User: What surface does this nanobody cover on its target, an ASCH domain-containing protein from Enterobacteriaceae?

Target: MSDLKSYWQDKYPSAFCWSFGDSPELADELAALVVAGKKRGTCGSLASYQQELLPVTPGAYHIVLDGKGKAVCVIRTLALRLIRFNEMNAELAALEGEGDLSLAYWQSAHQAFFEREGTWAPDMELVYEEFAVIEVA

Starting nanobody: QLQLVESGGGLVQAGGSMRLSCAASGSISDYVMGWHRQAPGKQRELVAAIMNGRINYDDSVKGRFTISRDNTKNTVYLQMNSLKVEDTAVYYCARQPKRFSSRLYWGQGTQVTVSS

The predicted pose of the binder on its target:
Amino acid sequence: MSDLKSYWQDKYPSAFCWSFGDSPELADELAALVVAGKKRGTCGSLASYQQELLPVTPGAYHIVLDGKGKAVCVIRTLALRLIRFNEMNAELAALEGEGDLSLAYWQSAHQAFFEREGTWAPDMELVYEEFAVIEVA
Amino acid sequence: QLQLVESGGGLVQAGGSMRLSCAASGSISDYVMGWHRQAPGKQRELVAAIMNGRINYDDSVKGRFTISRDNTKNTVYLQMNSLKVEDTAVYYCARQPKRFSSRLYWGQGTQVTVSS
């Protein structure tokens, strides 16, 4: 078994396969947080979620790739919720596992992300996804 | 720069069949790939999407259209059977680079015209 991605694609034939973030460096960082047990949440704009080509529902499997496209873990979607950016709370922000885990850090990092994406508004709607780690490399 | 090039469109009689191809200039194996269509005066709408073994079809094409992929050729296909006049549209190939991305990569489109 020399190719873990292919092995997991066979084991989880309906799994999504993707990396977190918008750069290889961020993909490495966020994947490491998932493997370390610090990251159990992720979110994106409702607008982007509604444009996704395949619906993600609770129970979906995901093969997480690092910044080099190497599979590092399998996660499973537990819940999706609709929340506005300005309604984010410290508990959900901490589940994303970034920085000092604070709401303030989450707000700053995610405002910058959504500004790069072109979707930023202080009351923008988000889809917040909670997940569990199923396997690690 | 990723390029997606659709081909295979044209004129076909209602009830006929047609196969569209989308050749990618780069790898498609780790991505959600899809077909959309845009009829005159309408918004672009999803027709079918594929990722690994997972497939989704718009209800209007279920049982008539089949999406498939050949990762070694970086090509996605749409087999269209039992074509109807309402299937007339420009068909676009798309690649979704990641979850929660507003930046789909689009092809230039290929016209499909179904005559009665």

Model: It covers the target's Pro13 to Trp18 stretch, a loop bearing Leu53 and Leu54, and a patch where Tyr49 lies near acidic Glu52 and Glu129. Numbering is sequential along each chain, with no antibody scheme. All structures and outcomes here are computed, and none is measured.

User: What does p.Gly53Ile do?

Model: Binder Gly53, in CDR2, makes a backbone hydrogen bond with target Pro13. The substitution is favored by the calculation and gives the new working design. Isoleucine rests against Pro13 instead, and this nonpolar contact probably outweighs the lost bond.

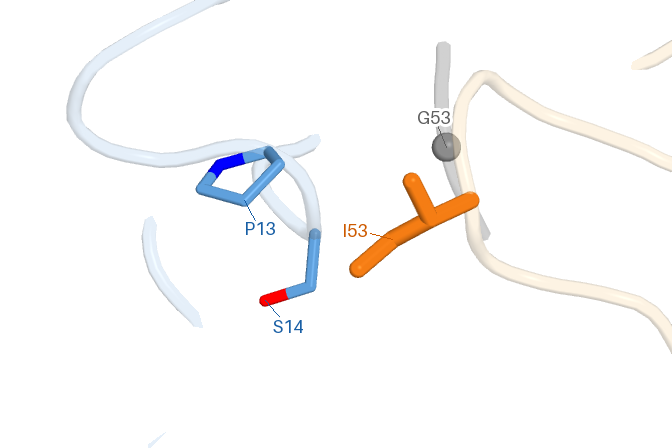
Close-up of p.Gly53Ile, with the old residue gray, the new one orange, and target Pro13 and Ser14 blue. Throughout, dashed lines are the polar contacts of just the one model drawn; the text counts only contacts that most of the models share.

User: And p.Ile53Gly+p.Lys98Gly?

Model: Ile53 touches target Pro13, while Lys98, in CDR3, hydrogen-bonds to the backbone of target Gly21. The calculation has no clear preference, so the working design stands. Gly53 regains its backbone bond, Gly98 grazes target Glu52, and binder Ser102 reaches target Glu117. The two substitutions may offset each other.

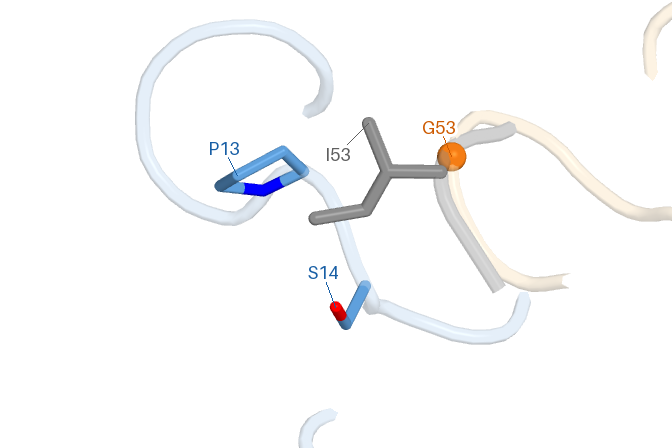
The p.Ile53Gly substitution beside target Pro13 and Ser14.

User: What about p.Val32Pro?

Model: Val32, in CDR1, lies against target Leu53 and Leu54. Predicted binding is about the same, and valine stays. Proline keeps only the Leu53 contact, which apparently suffices.

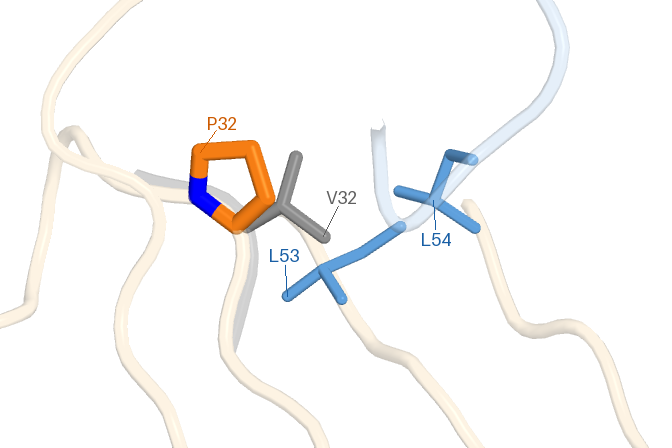
The p.Val32Pro substitution beside target Leu53 and Leu54.

User: How does p.Ile53Gly+p.Phe100Arg fare?

Model: Ile53 meets target Pro13, and Phe100, in CDR3, nestles against target Cys43, Gly44, Tyr49 and Glu129. This candidate is expected to be a weaker binder. The nanobody shifts, and Arg100 touches target Trp18, hydrogen-bonds to Tyr49 and forms salt bridges with Glu52 and Glu129, while CDR2 loosens around target Pro13. The charge pairs seemingly cannot repay the lost packing, though neither substitution can be blamed alone.

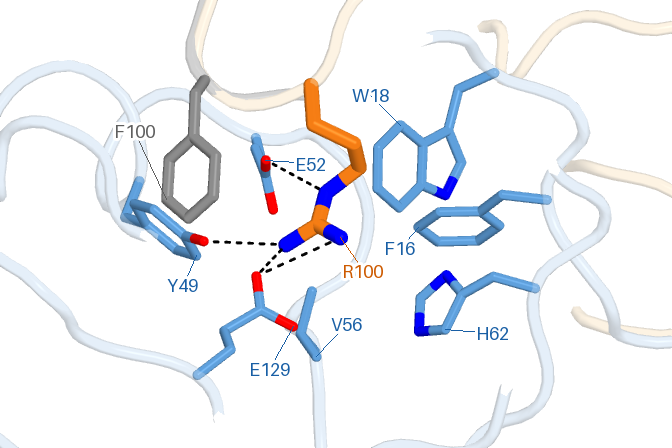
The p.Phe100Arg substitution among target Trp18, Tyr49, Glu52 and Glu129.

User: What happens with p.Leu104Asn?

Model: Leu104, in CDR3, leans on target Leu53. The calculation disfavors the change. Asparagine only brushes target Gln51 and Leu53, and its polar amide is probably a poor partner for leucine.

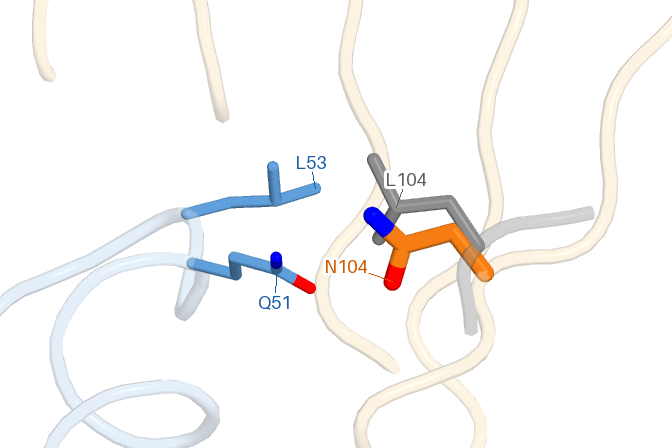
The p.Leu104Asn substitution near target Gln51 and Leu53.

User: And p.Gln96Leu?

Model: Gln96, in CDR3, contacts target Glu52 and Leu53 and hydrogen-bonds to the latter's backbone. A much weaker binder is expected. No reliable binding arrangement emerges, so new contacts cannot be described. Leucine's side chain cannot make that bond, which may anchor the loop.

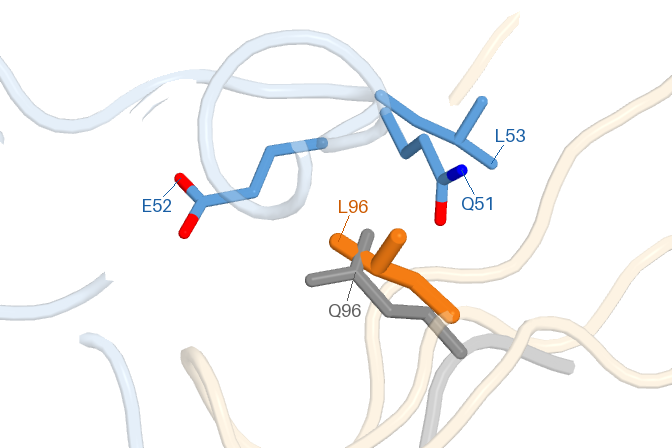
The p.Gln96Leu substitution with target Gln51, Glu52 and Leu53.

User: What about p.Met51Ser?

Model: Met51, in CDR2, covers target Ala15 and Phe16. This candidate is disfavored by the calculation. Serine scarcely reaches target Leu54, and binder Asn52 loses its bond to target Pro13. Serine is likely too short and polar for this patch.

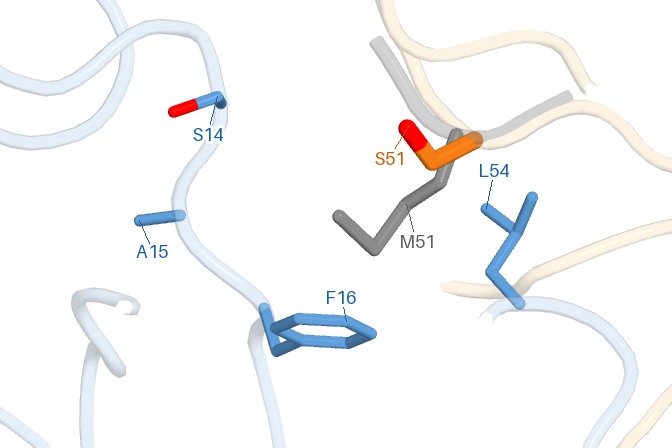
The p.Met51Ser substitution near target Ala15, Phe16 and Leu54.

User: How does p.Asn52His+p.Ser101Gly compare?

Model: Asn52, in CDR2, touches target Pro13 and hydrogen-bonds to its backbone; Ser101, in CDR3, skims target Ser48 and Glu117. The pair is expected to make a weaker binder. His52 still touches Pro13 but lacks the bond, while the Gly101 backbone bonds to Glu117. Losing asparagine's bond may be the cost, but the effects are not separated.

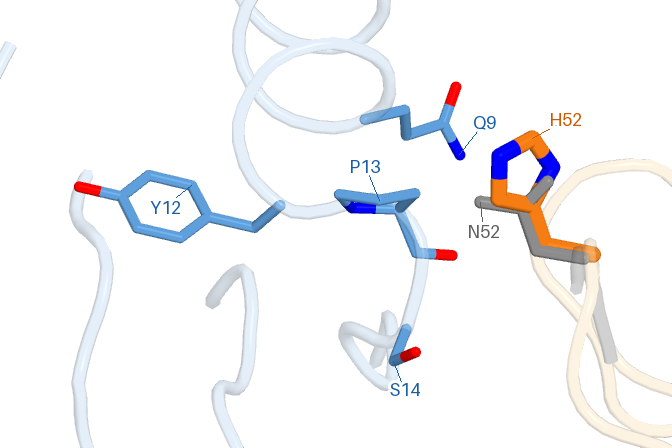
The p.Asn52His substitution near target Gln9, Tyr12, Pro13 and Ser14.

User: What does p.Tyr31Arg do?

Model: Tyr31, in CDR1, has no consistent contact with the target. The calculation favors this candidate, which becomes the working design. Arginine only grazes target Cys17 and Leu65. Elsewhere, the backbones of binder Ser29 and Phe100 gain bonds to target Gln9 and Ser48, respectively, and binder Arg54 moves its bond from target Pro55 to Ser14. The benefit may therefore be indirect.

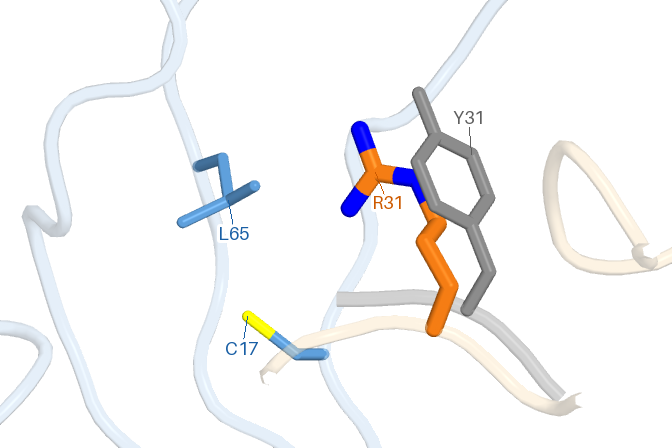
The p.Tyr31Arg substitution near target Cys17 and Leu65.

User: And p.Phe100Leu?

Model: Phe100 sits against target Cys43, Gly44, Tyr49 and Glu129, its backbone bonded to Ser48 and Glu52. Weaker binding is expected. Leucine retains only Tyr49 and Glu52 as partners, and binder Gln96 trades its bond to target Leu53 for one to Glu52. The smaller side chain probably fills this site less well.

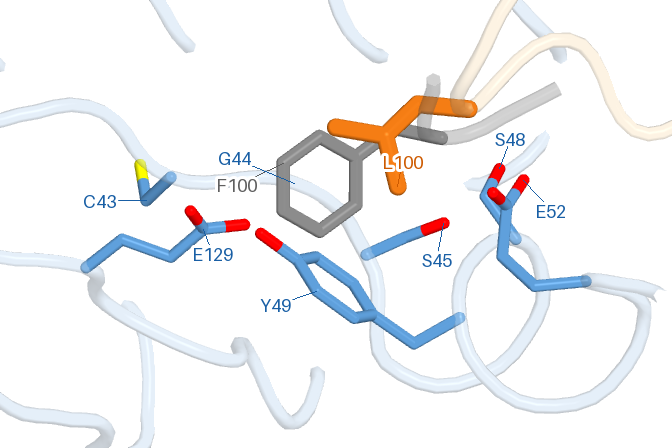
The p.Phe100Leu substitution among target Cys43, Gly44, Tyr49 and Glu52.

User: What about p.Ile50Met?

Model: Ile50, in CDR2, makes only glancing contact with target Leu54. The change is neither favored nor disfavored by the calculation, and is not kept. Methionine is equally peripheral, which likely explains the tie.

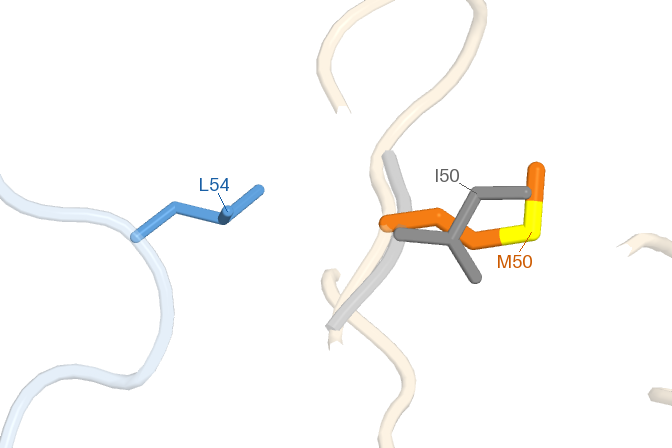
The p.Ile50Met substitution near target Leu54.

User: What does p.Ile53Gly do alone in this working design?

Model: Ile53 now rests on both Pro13 and Ser14 of the target. Its removal is strongly disfavored by the calculation. Glycine restores the backbone bond to Pro13, but binder Asn52 lets go of that residue and bonds to target Ala15. A side chain here appears to supply packing and steady its neighbor, although the earlier tie alongside p.Lys98Gly suggests that context matters.

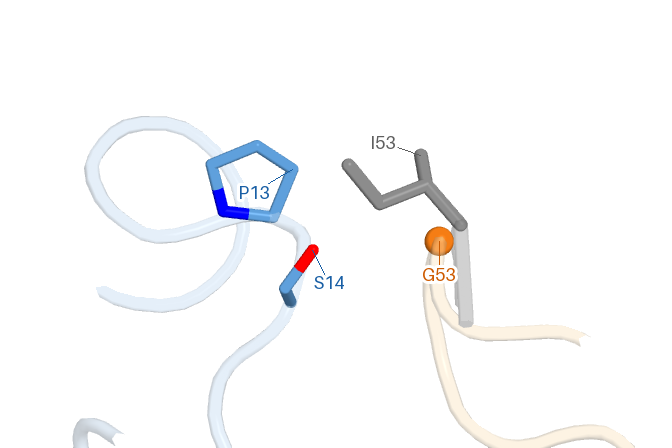
The p.Ile53Gly substitution with target Pro13 and Ser14.

User: And p.Ile53Gly+p.Leu104Phe?

Model: Ile53 has those same two partners, and Leu104 touches target Leu53. This candidate is expected to be a much weaker binder. Gly53 bonds to target Pro13, while Phe104 contacts target Gln51 and Leu53. Given its effect alone, glycine could account for the drop, and the added ring does not rescue it.

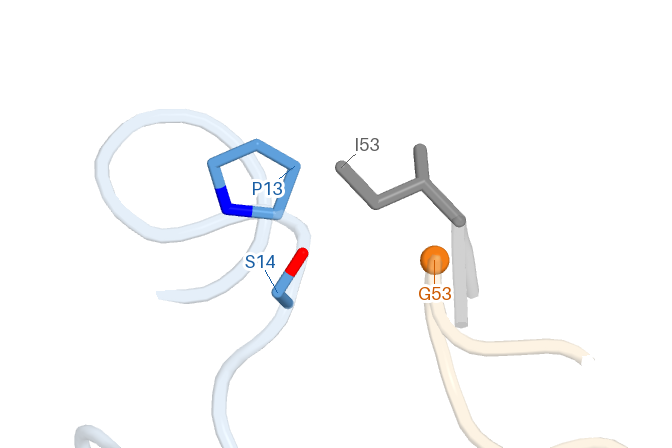
The p.Ile53Gly member of the pair, beside target Pro13 and Ser14.

User: How does p.Phe100Pro fare?

Model: Phe100 occupies the site around target Tyr49, with backbone bonds to Ser48 and Glu52. The calculation strongly disfavors the substitution. Proline merely skims target Gly44, Ser48 and Glu117, and both bonds disappear. It lacks a backbone NH as well as an aromatic ring, plausibly explaining a heavier penalty than leucine's.

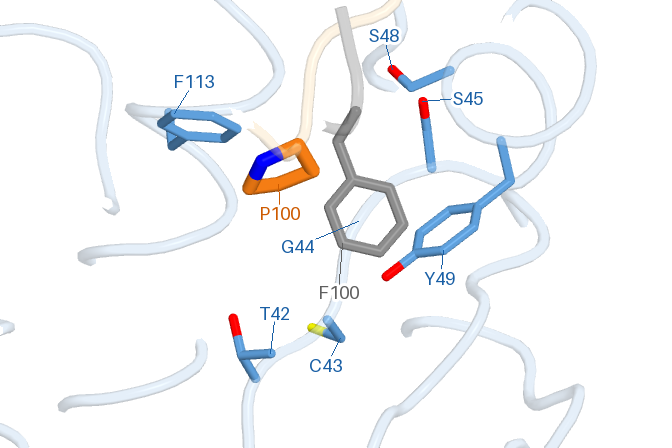
The p.Phe100Pro substitution among target Cys43, Gly44, Ser48 and Tyr49.

User: What about p.Arg54Tyr+p.Lys98Tyr?

Model: Arg54, in CDR2, touches target Ser14, Phe16 and Leu54 and bonds to the Ser14 backbone; Lys98 bonds to target Gly21. Far weaker binding is expected. Tyr54 keeps only Phe16, while Tyr98 spreads over target Ser19, Gly21, Asp22 and Ser23. Both original bonds vanish, but CDR3 gains others, so the contacts do not clearly explain the drop or single out either tyrosine.

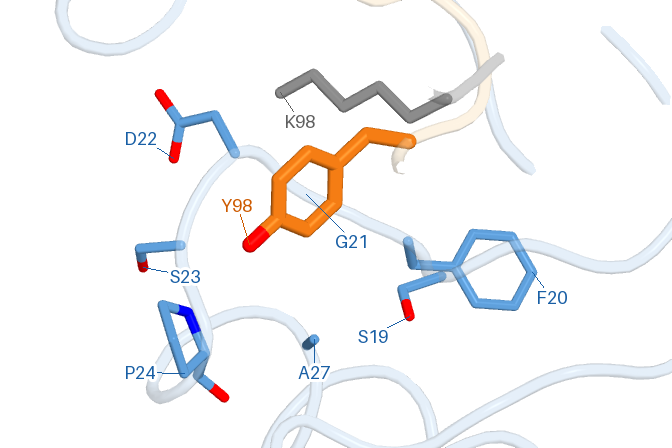
The p.Lys98Tyr substitution near target Ser19, Gly21, Asp22 and Ser23.

User: And p.Asp30Met+p.Ile53Val?

Model: Asp30, in CDR1, forms a salt bridge with target Lys5 and touches Cys17; Ile53 covers target Pro13 and Ser14. The calculation puts this candidate about level with the working design, which stays. Met30 contacts target Gln9 and Cys17, and Val53 keeps both of isoleucine's partners. Valine seems an adequate stand-in, and methionine's packing may offset the lost salt bridge.

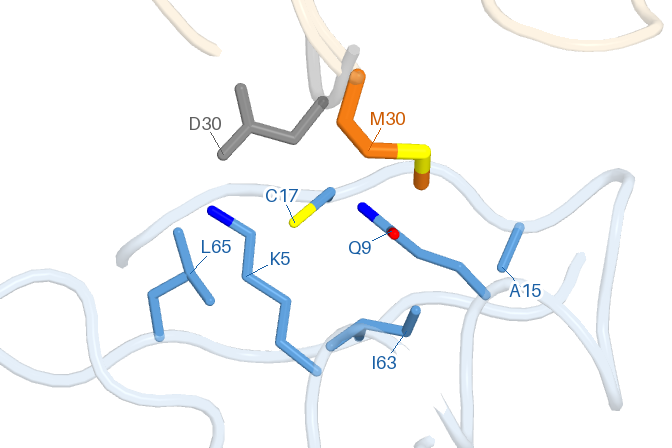
The p.Asp30Met substitution near target Lys5, Gln9 and Cys17.

User: What happens with p.Arg54Leu+p.Ser102Leu?

Model: Arg54 contacts target Ser14, Phe16 and Leu54, while Ser102, in CDR3, hardly reaches target Ser48 and Gln51. This candidate is expected to be a stronger binder and becomes the working design. Binder Leu54 lies against target Phe16 and Leu54, and binder Leu102 against target Ala47, Ser48, Glu117 and Thr119. Binder Met51 loses its Phe16 contact. Broader packing is a likely reason for the gain, though neither leucine can be credited alone.

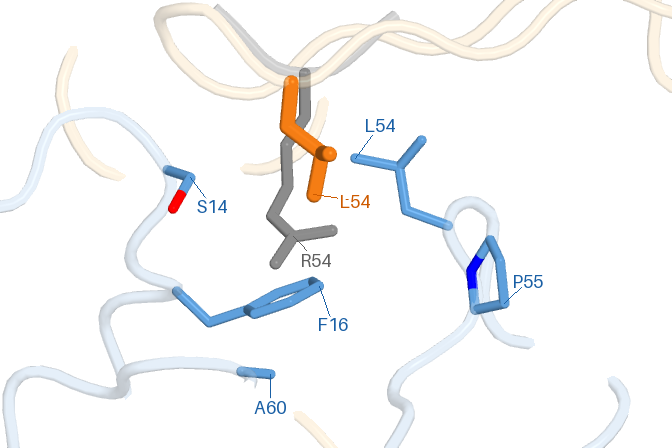
The p.Arg54Leu substitution near target Ser14, Phe16 and Leu54.

User: Which design comes out best overall?

Model: The one carrying p.Tyr31Arg+p.Gly53Ile+p.Arg54Leu+p.Ser102Leu. It is expected to be a much stronger binder than the starting nanobody, and its interface is predicted with confidence.

Its sequence: QLQLVESGGGLVQAGGSMRLSCAASGSISDRVMGWHRQAPGKQRELVAAIMNILINYDDSVKGRFTISRDNTKNTVYLQMNSLKVEDTAVYYCARQPKRFSLRLYWGQGTQVTVSS

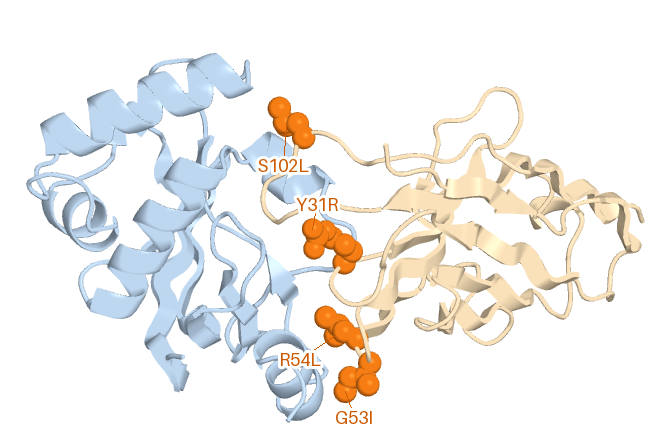
The whole final complex, with the target pale blue, the binder pale orange, and side chains that differ from the start as orange spheres.

User: What does this target want from a binder?

Model: In CDR3, the predictions favor an aromatic Phe100 beside target Tyr49, a Gln96 able to hydrogen-bond to the backbone of target Leu53, and a nonpolar residue at 104 against that same leucine. Binder Arg99 pairs with target Glu52 and Glu129, although no candidate tests it.

In CDR2, they favor a branched nonpolar side chain at 53 over target Pro13 and Ser14, methionine over serine at 51, and probably a hydrogen-bonding Asn52. Leucines at binder positions 54 and 102 are favored together, and arginine is preferred to tyrosine at 31 despite little direct contact. Binder positions 32 and 50 tolerate the nonpolar replacements tried.

The predictions weigh most heavily against leucine at 96, proline at 100, paired tyrosines at 54 and 98 and, in most settings, glycine at 53. Overall, they favor covering the target's nonpolar patches while keeping the hydrogen bonds that hold CDR3 against its Glu52 and Leu53.